# Fitting a minibinder against a strand edge of DinB

An exposed strand edge poses two chemical problems at once. Its backbone needs hydrogen-bond partners in the proper register, while the surrounding side chains, some greasy and some polar, each need a suitable neighbour. The site on damage-inducible protein DinB, from the Bacteroidota/Chlorobiota group, presented both problems to a 63-residue minibinder.

Target sequence: MKMNTRSDDWFIQLLQYGNWQFDRIYGALQQTNLLDHERVKLLVPHITRSRFMWHSRCTKVEHEQSVTLLPVADTPRQFTYATQLWVDYLTGLDAGIFEIMILYTDAKGNHHHTPLCDIIEQVVNHSTHHLGELVRLIRISGGEPPQTDFIAFSHIYHKEQ

Starting binder: MTLEEVIEIFKKFKAEVTPNEKYSAIIVKHKGIRYQLSYPKDKKGVSPDEVKDLLEFMIKALK

Co-folded model of the target and the binder:
Amino acid sequence: MKMNTRSDDWFIQLLQYGNWQFDRIYGALQQTNLLDHERVKLLVPHITRSRFMWHSRCTKVEHEQSVTLLPVADTPRQFTYATQLWVDYLTGLDAGIFEIMILYTDAKGNHHHTPLCDIIEQVVNHSTHHLGELVRLIRISGGEPPQTDFIAFSHIYHKEQ
Amino acid sequence: MTLEEVIEIFKKFKAEVTPNEKYSAIIVKHKGIRYQLSYPKDKKGVSPDEVKDLLEFMIKALK
């Protein structure tokens, strides 16, 4: 079994987990007829936009998806596309993730110098936080929430390596 | 700011300053850390305010 020994491989796994988690929860929302629910229409586009926004902050590449909330139906495809943008960025780096600091300016004009690893943790933890509310919504609506623990993804990820 | 201007600013820190052509960025490498100063493709270089912010951070770290 090949272990992730590079920092970029670890963070790529984490970003791919976030996408896997999103897809499974989105599918359950669809199966329980919850895609029109007000919380879903708020949170699902919000976490999708945030994934693009942080990529733009790191690369200064502009994305329409970082400033515009998408229709819910478009979010699975766009969330996957954002994940691909992140993976492409990380695989193109000439240093380990722990060695990289990002300098960016936020919408208020404040300057930040933030470890890239912390930005990636923010991207994935932020979506996991909001997806947890949607897991609860599925349960109270009579649906069965999917398995989305990171360790379940880890078993899939390393088996396919 | 241009690559040459950034080189001059960070000269006293024994920092390596290089371009990154893939991402339209200037990299300031110091003590194993790469500070990525990305800029939009239509700009002539990095934000002077972001460079100033990094400089102030690195001066404080020397204390």

All structures and outcomes here were predicted by computation, and none was measured.

At the start, the binder's third strand paired with the target's backbone around Met101 and Leu103. Its second helix faced target Lys60, His111 and His113, and a loop reached target Tyr89. Each mutant was made from the best design so far, the incumbent, and compared with it. Substitutions always refer to the binder.

## Mutant 1

Tyr23 to Leu, Leu37 to Ile and Leu54 to Ile together came out behind in the prediction. In the loop, Leu23 gave up tyrosine's hydrogen bond to the backbone of target Tyr89 but added packing against Gly92 and Leu93. Helix residue Ile54 still touched target Leu103, whereas strand residue Ile37 did not, and a backbone bond to Leu103 vanished. A loosened strand may explain the loss.

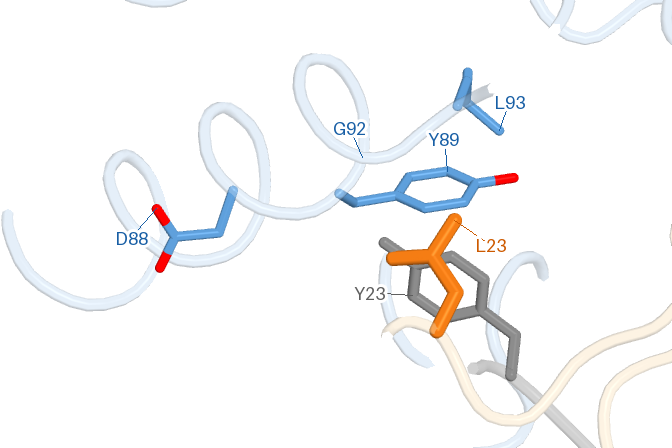
Tyr23 to Leu, with the old side chain gray, the new one orange, and target Asp88, Tyr89, Gly92 and Leu93 blue. The close-ups each come from a single predicted structure, whose polar contacts are dashed; a bond that most other predictions lack is treated as absent in the text.

## Mutant 2

Tyr23 to Glu, Ile33 to Gln and Glu50 to Met gave a large predicted loss. The binder could not be placed reliably. The original residues had contacted target Tyr89, Met101, Lys60 and Thr105, and uncharged methionine could not replace Glu50's salt bridge to that lysine, though no single cause was isolated.

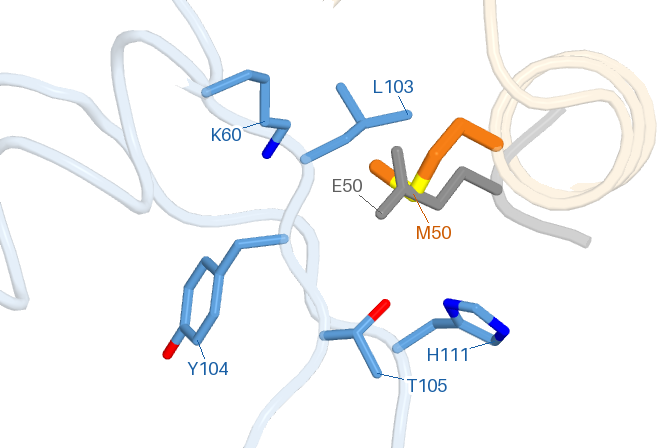
Glu50 to Met beside target Lys60, Tyr104 and Thr105.

## Mutant 3

Glu50 to Gly with Asp53 to Ser was predicted to weaken binding greatly. No dependable complex emerged. Shortening these helix residues plausibly removed their hold on target Lys60, Thr105, His111 and His113, and glycine also tends to destabilize helices.

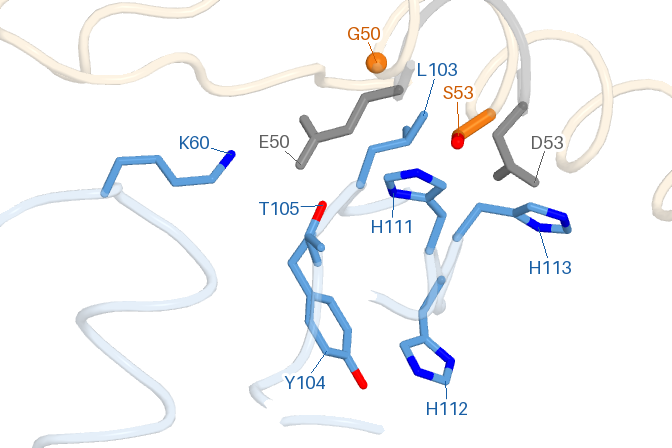
Glu50 to Gly and Asp53 to Ser, overlaid on the incumbent's pose near target Lys60, Thr105, His111 and His113.

## Mutant 4

Lys22 to Glu and Phe57 to Leu made a far poorer predicted binder. Loop residue Lys22 had only grazed target Gly92, while the helix's Phe57 had rested against target His113. Either the reversed charge or the missing ring could have mattered, but the mutant's placement was too uncertain to interpret.

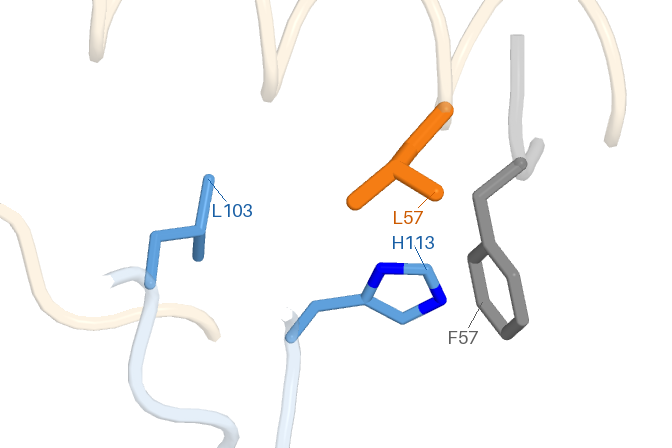
Phe57 to Leu near target Leu103 and His113.

## Mutant 5

With Ile33 to Glu and Leu37 to Gln, the design fell far behind in the prediction. It found no convincing position on the target. These strand residues had covered target Met101 and Leu103, hydrophobic surfaces that probably offered polar replacements little in exchange for shedding water.

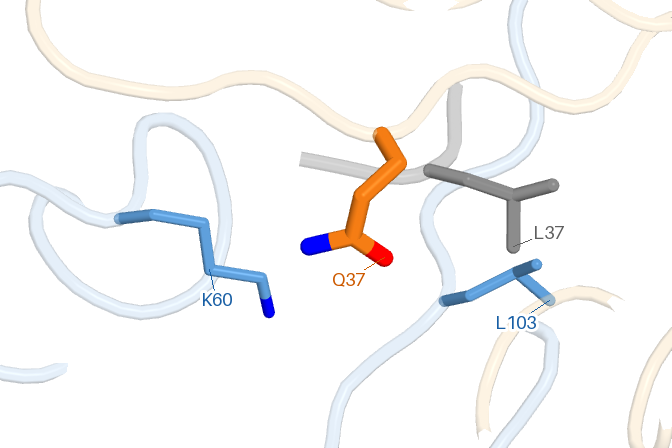
Leu37 to Gln near target Lys60 and Leu103.

## Mutant 6

Tyr23 to Val produced a predicted gain and became the incumbent. Valine lost the hydrogen bond to target Tyr89 but nestled against Tyr89, Gly92 and Leu93, while binder Asn20 bonded to the Gly92 backbone. A compact hydrophobic group apparently suited this patch enough to offset hydrogen bonds lost elsewhere. Leucine had made similar contacts in mutant 1, where the accompanying substitutions obscured its effect.

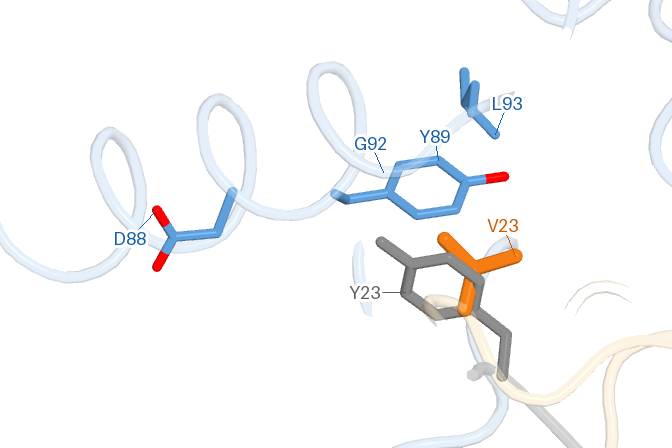
Tyr23 to Val beside target Tyr89, Gly92 and Leu93.

## Mutant 7

Val23 to Met plus Asp49 to Gln was predicted to weaken binding. The longer methionine reached target Ile97 and Ile100 but left Gly92, the binder shifted, and its Asn20 hydrogen bond disappeared. Helix position 49 made no consistent contact either way, so the loop seemed the likelier cause.

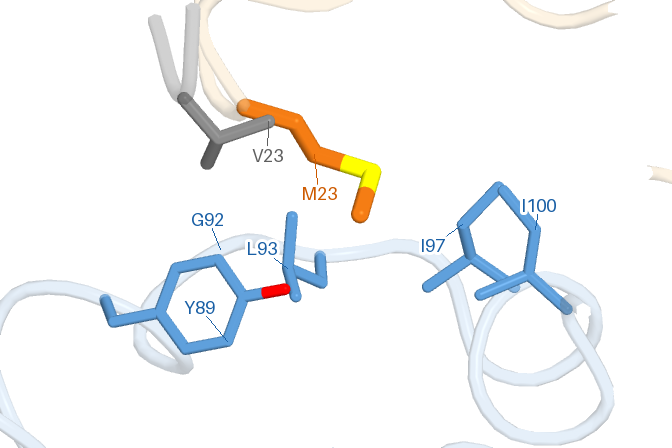
Val23 to Met among target Tyr89, Gly92, Leu93, Ile97 and Ile100.

## Mutant 8

Gln36 to Met and Phe57 to His came out ahead in the prediction, and both were carried forward. On the strand, Met36 abandoned glutamine's hydrogen bonds to target Cys58 and Tyr89 and lay against Ile100 and Ile102, keeping the backbone pairing with Met101. His57 preserved the contact with target His113. A flexible nonpolar chain plausibly suited the isoleucines, although neither substitution was tested alone.

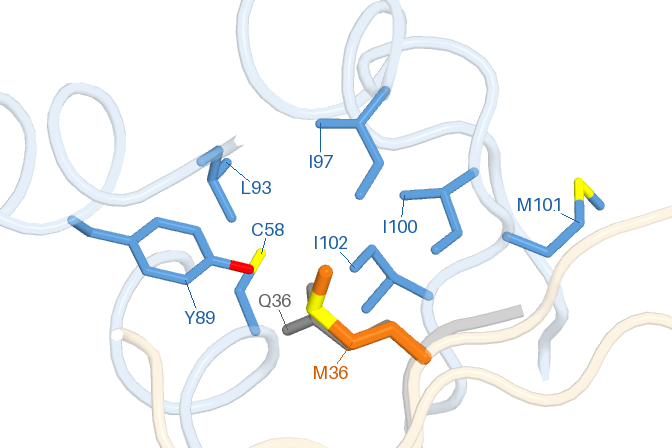
Gln36 to Met near target Cys58, Tyr89, Ile100 and Ile102.

## Mutant 9

Tyr35 to Lys, Glu50 to Arg and Asp53 to Met brought a large predicted loss. Without a trustworthy structure, only the old contacts offered clues. Lysine replaced a ring that had covered target Met101 and Leu103, arginine may have repelled target Lys60, and methionine removed a hydrogen-bond partner for target His113.

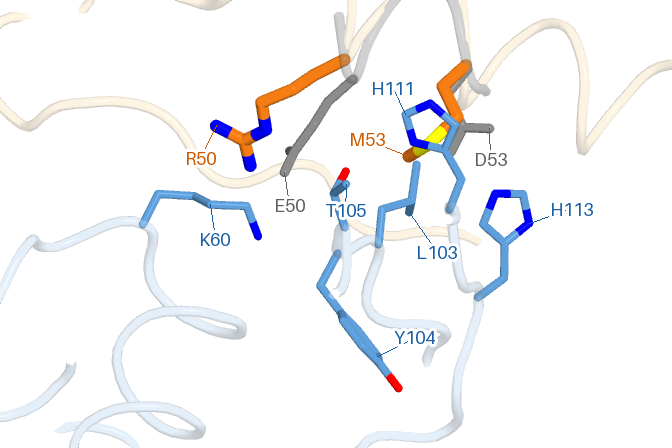
Glu50 to Arg and Asp53 to Met, overlaid on the incumbent's pose near target Lys60, His111 and His113.

## Mutant 10

Arg34 to Lys left predicted binding about the same, so the incumbent stayed. Lysine retained the packing against target Ile100 and the strand pairing with Met101. Arginine's additional contacts with target Gly96 and Ile97 therefore seemed dispensable.

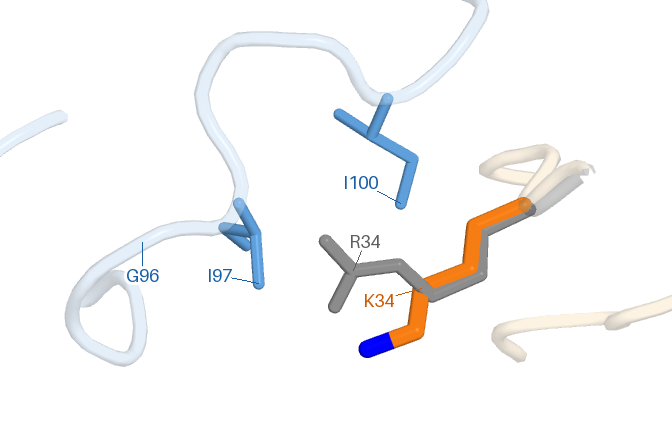
Arg34 to Lys beside target Gly96, Ile97 and Ile100.

## Mutant 11

Arg34 to Leu, Gly45 to Gln and Asp53 to Tyr yielded a better predicted binder, which became the incumbent. Leu34 kept contact with target Ile100 and Met101, and loop residue Gln45 made no lasting contact. Tyr53 spread across target Leu103, His111, His112 and His113, hydrogen-bonding to both the backbone and side chain of His113. Binder Met36 also gained a backbone bond to target Leu103. Tyrosine's broad ring and polar tip offered the likeliest explanation, though its share was not isolated.

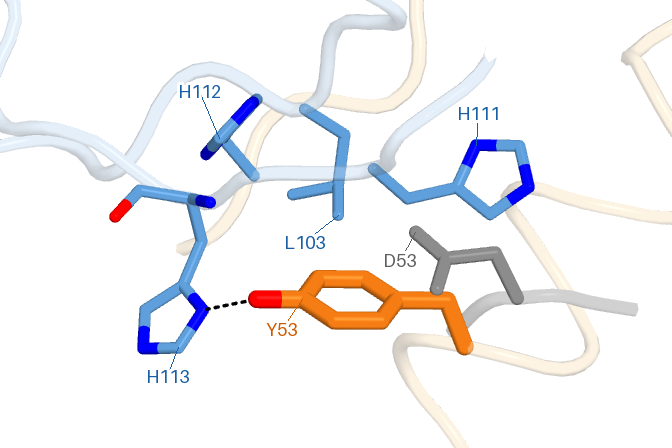
Asp53 to Tyr beside target Leu103, His111, His112 and His113.

## Mutant 12

Tyr39 to Leu alone was predicted to weaken binding sharply. Both versions of this loop residue merely brushed target Thr59 and Lys60, so direct contacts did not explain the result. Binder Glu50 lost contacts with target Tyr104 and the Thr105 backbone, hinting that the ring helped position other residues.

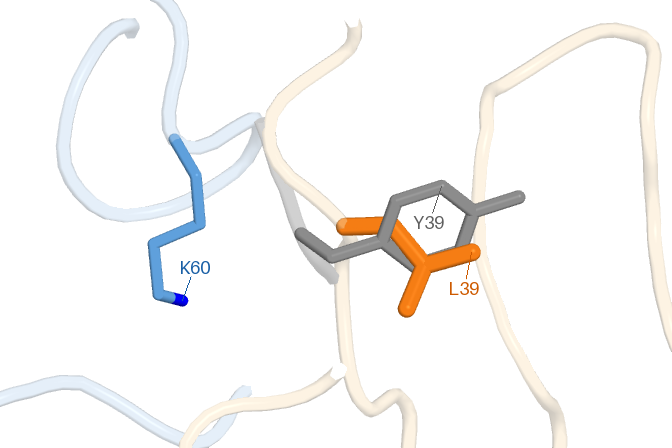
Tyr39 to Leu near target Lys60.

## Mutant 13

Tyr39 to Ser also finished far behind in the prediction. Serine made no stable target contact, and the binder's strand lost both backbone pairing and Leu37 packing at target Leu103. With greasy and polar replacements both faring badly, Tyr39 probably supported the binder's own shape.

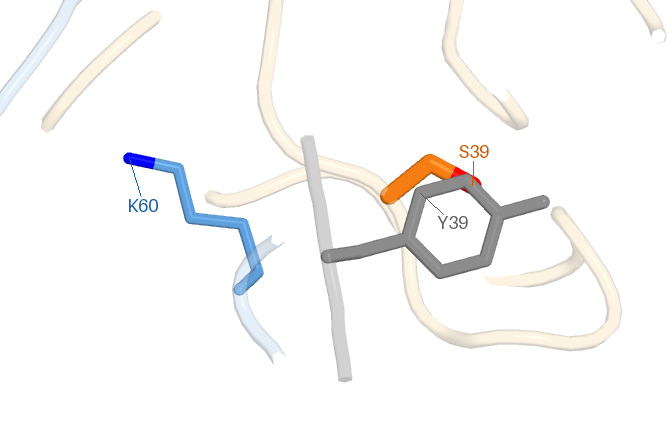
Tyr39 to Ser near target Lys60.

## Mutant 14

Ser38 to Ile, Tyr39 to Glu and Glu50 to Asp made a much poorer predicted binder. On the strand, Ile38 lost serine's hydrogen bond to the backbone of target Cys58. The shorter Asp50 kept the salt bridge to target Lys60 but no longer reached Tyr104 or Thr105. Given the previous mutants, removing Tyr39 might have been enough by itself.

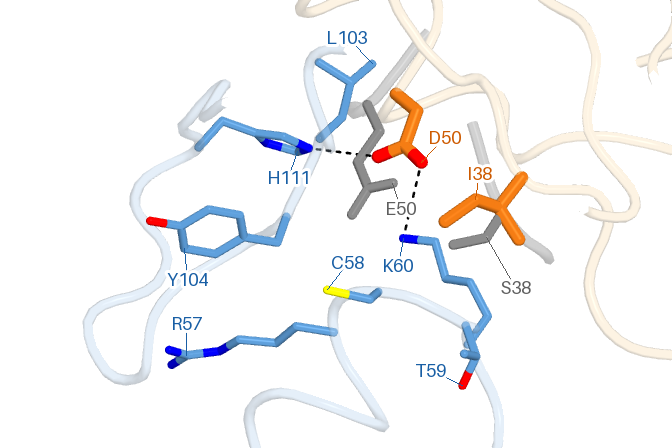
Glu50 to Asp and Ser38 to Ile near target Cys58, Thr59, Lys60 and Leu103.

## Mutant 15

Asp49 to His made no clear difference to predicted binding and was not kept. Either side chain leaned on target His111, suggesting that this helix position did not need a negative charge.

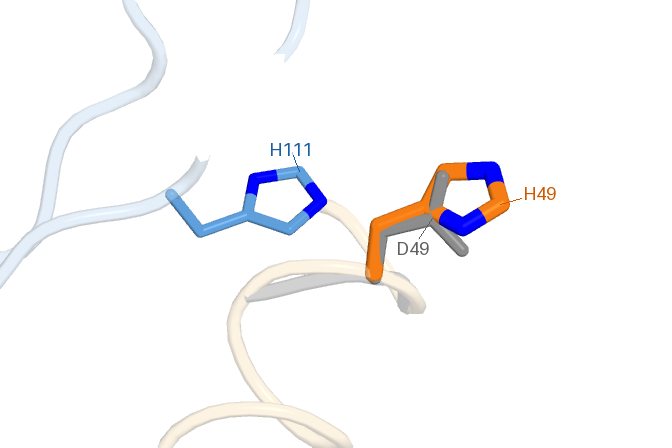
Asp49 to His beside target His111.

## Mutant 16

Tyr35 to Phe, Ser38 to Met and Tyr53 to His led to a large predicted loss. Phe35 still covered target Met101 and Leu103, but Met38 lost the hydrogen bond to target Cys58. The smaller His53 no longer reached target Leu103 or the His113 backbone. Those missing contacts pointed tentatively to positions 38 and 53.

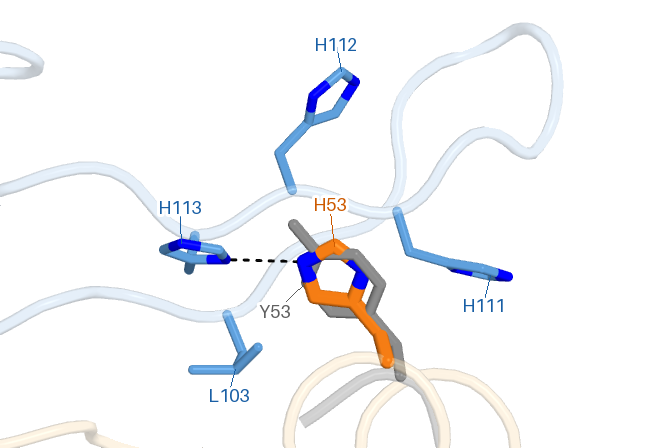
Tyr53 to His beside target Leu103, His111, His112 and His113.

## Mutant 17

Met36 to Thr with Glu50 to Asp came out far behind in the prediction. Threonine added a hydrogen bond to target Met101 but lost the Ile100 packing and the backbone pairing with Leu103. Asp50 scarcely reached target Lys60 and no longer bonded to Thr105. Both side chains may simply have been too short.

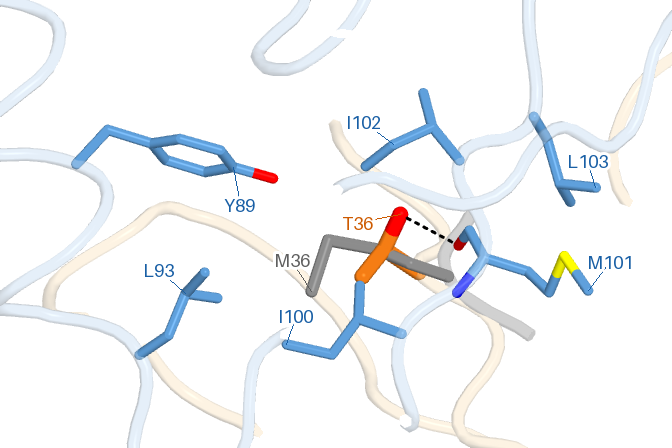
Met36 to Thr near target Ile100, Met101, Ile102 and Leu103.

## What this target wants

Mutant 11 was the best design overall and a far better predicted binder than the start, with a confidently modelled interface. It carried Tyr23 to Val, Arg34 to Leu, Gln36 to Met, Gly45 to Gln, Asp53 to Tyr and Phe57 to His.

Final binder: MTLEEVIEIFKKFKAEVTPNEKVSAIIVKHKGILYMLSYPKDKKQVSPDEVKYLLEHMIKALK

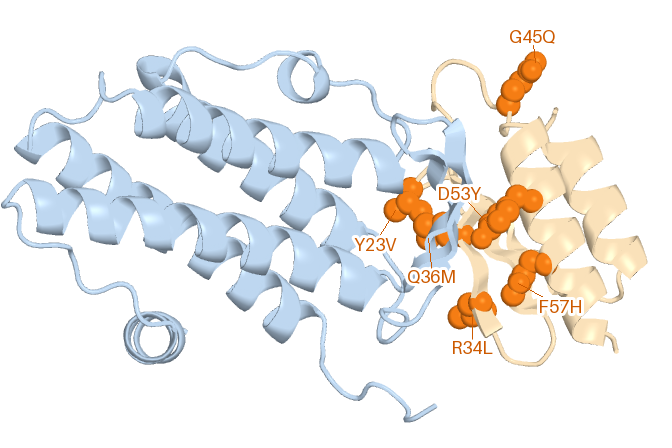
The final complex, with the target pale blue, the binder pale orange and the substituted side chains as orange spheres.

The predictions favored a binder strand paired with target Met101 and Leu103, with largely hydrophobic side chains at positions 34 to 37 covering target Ile100 to Leu103. Around it, they favored compact Val23 against target Gly92 and Leu93, and small, polar Ser38 at the backbone of target Cys58.

On the binder's helix, the preferred arrangement had Glu50 spanning target Lys60 and Thr105, Tyr53 lying across the target's histidines, and a ring at position 57 against target His113. Positions 34 and 49 tolerated some change.

The clearest thing to avoid was replacing binder Tyr39, however little it touched the target. On evidence from combined substitutions only, the predictions also disfavored making the strand's hydrophobic residues polar, enlarging Ser38, and shortening Glu50 or removing its negative charge.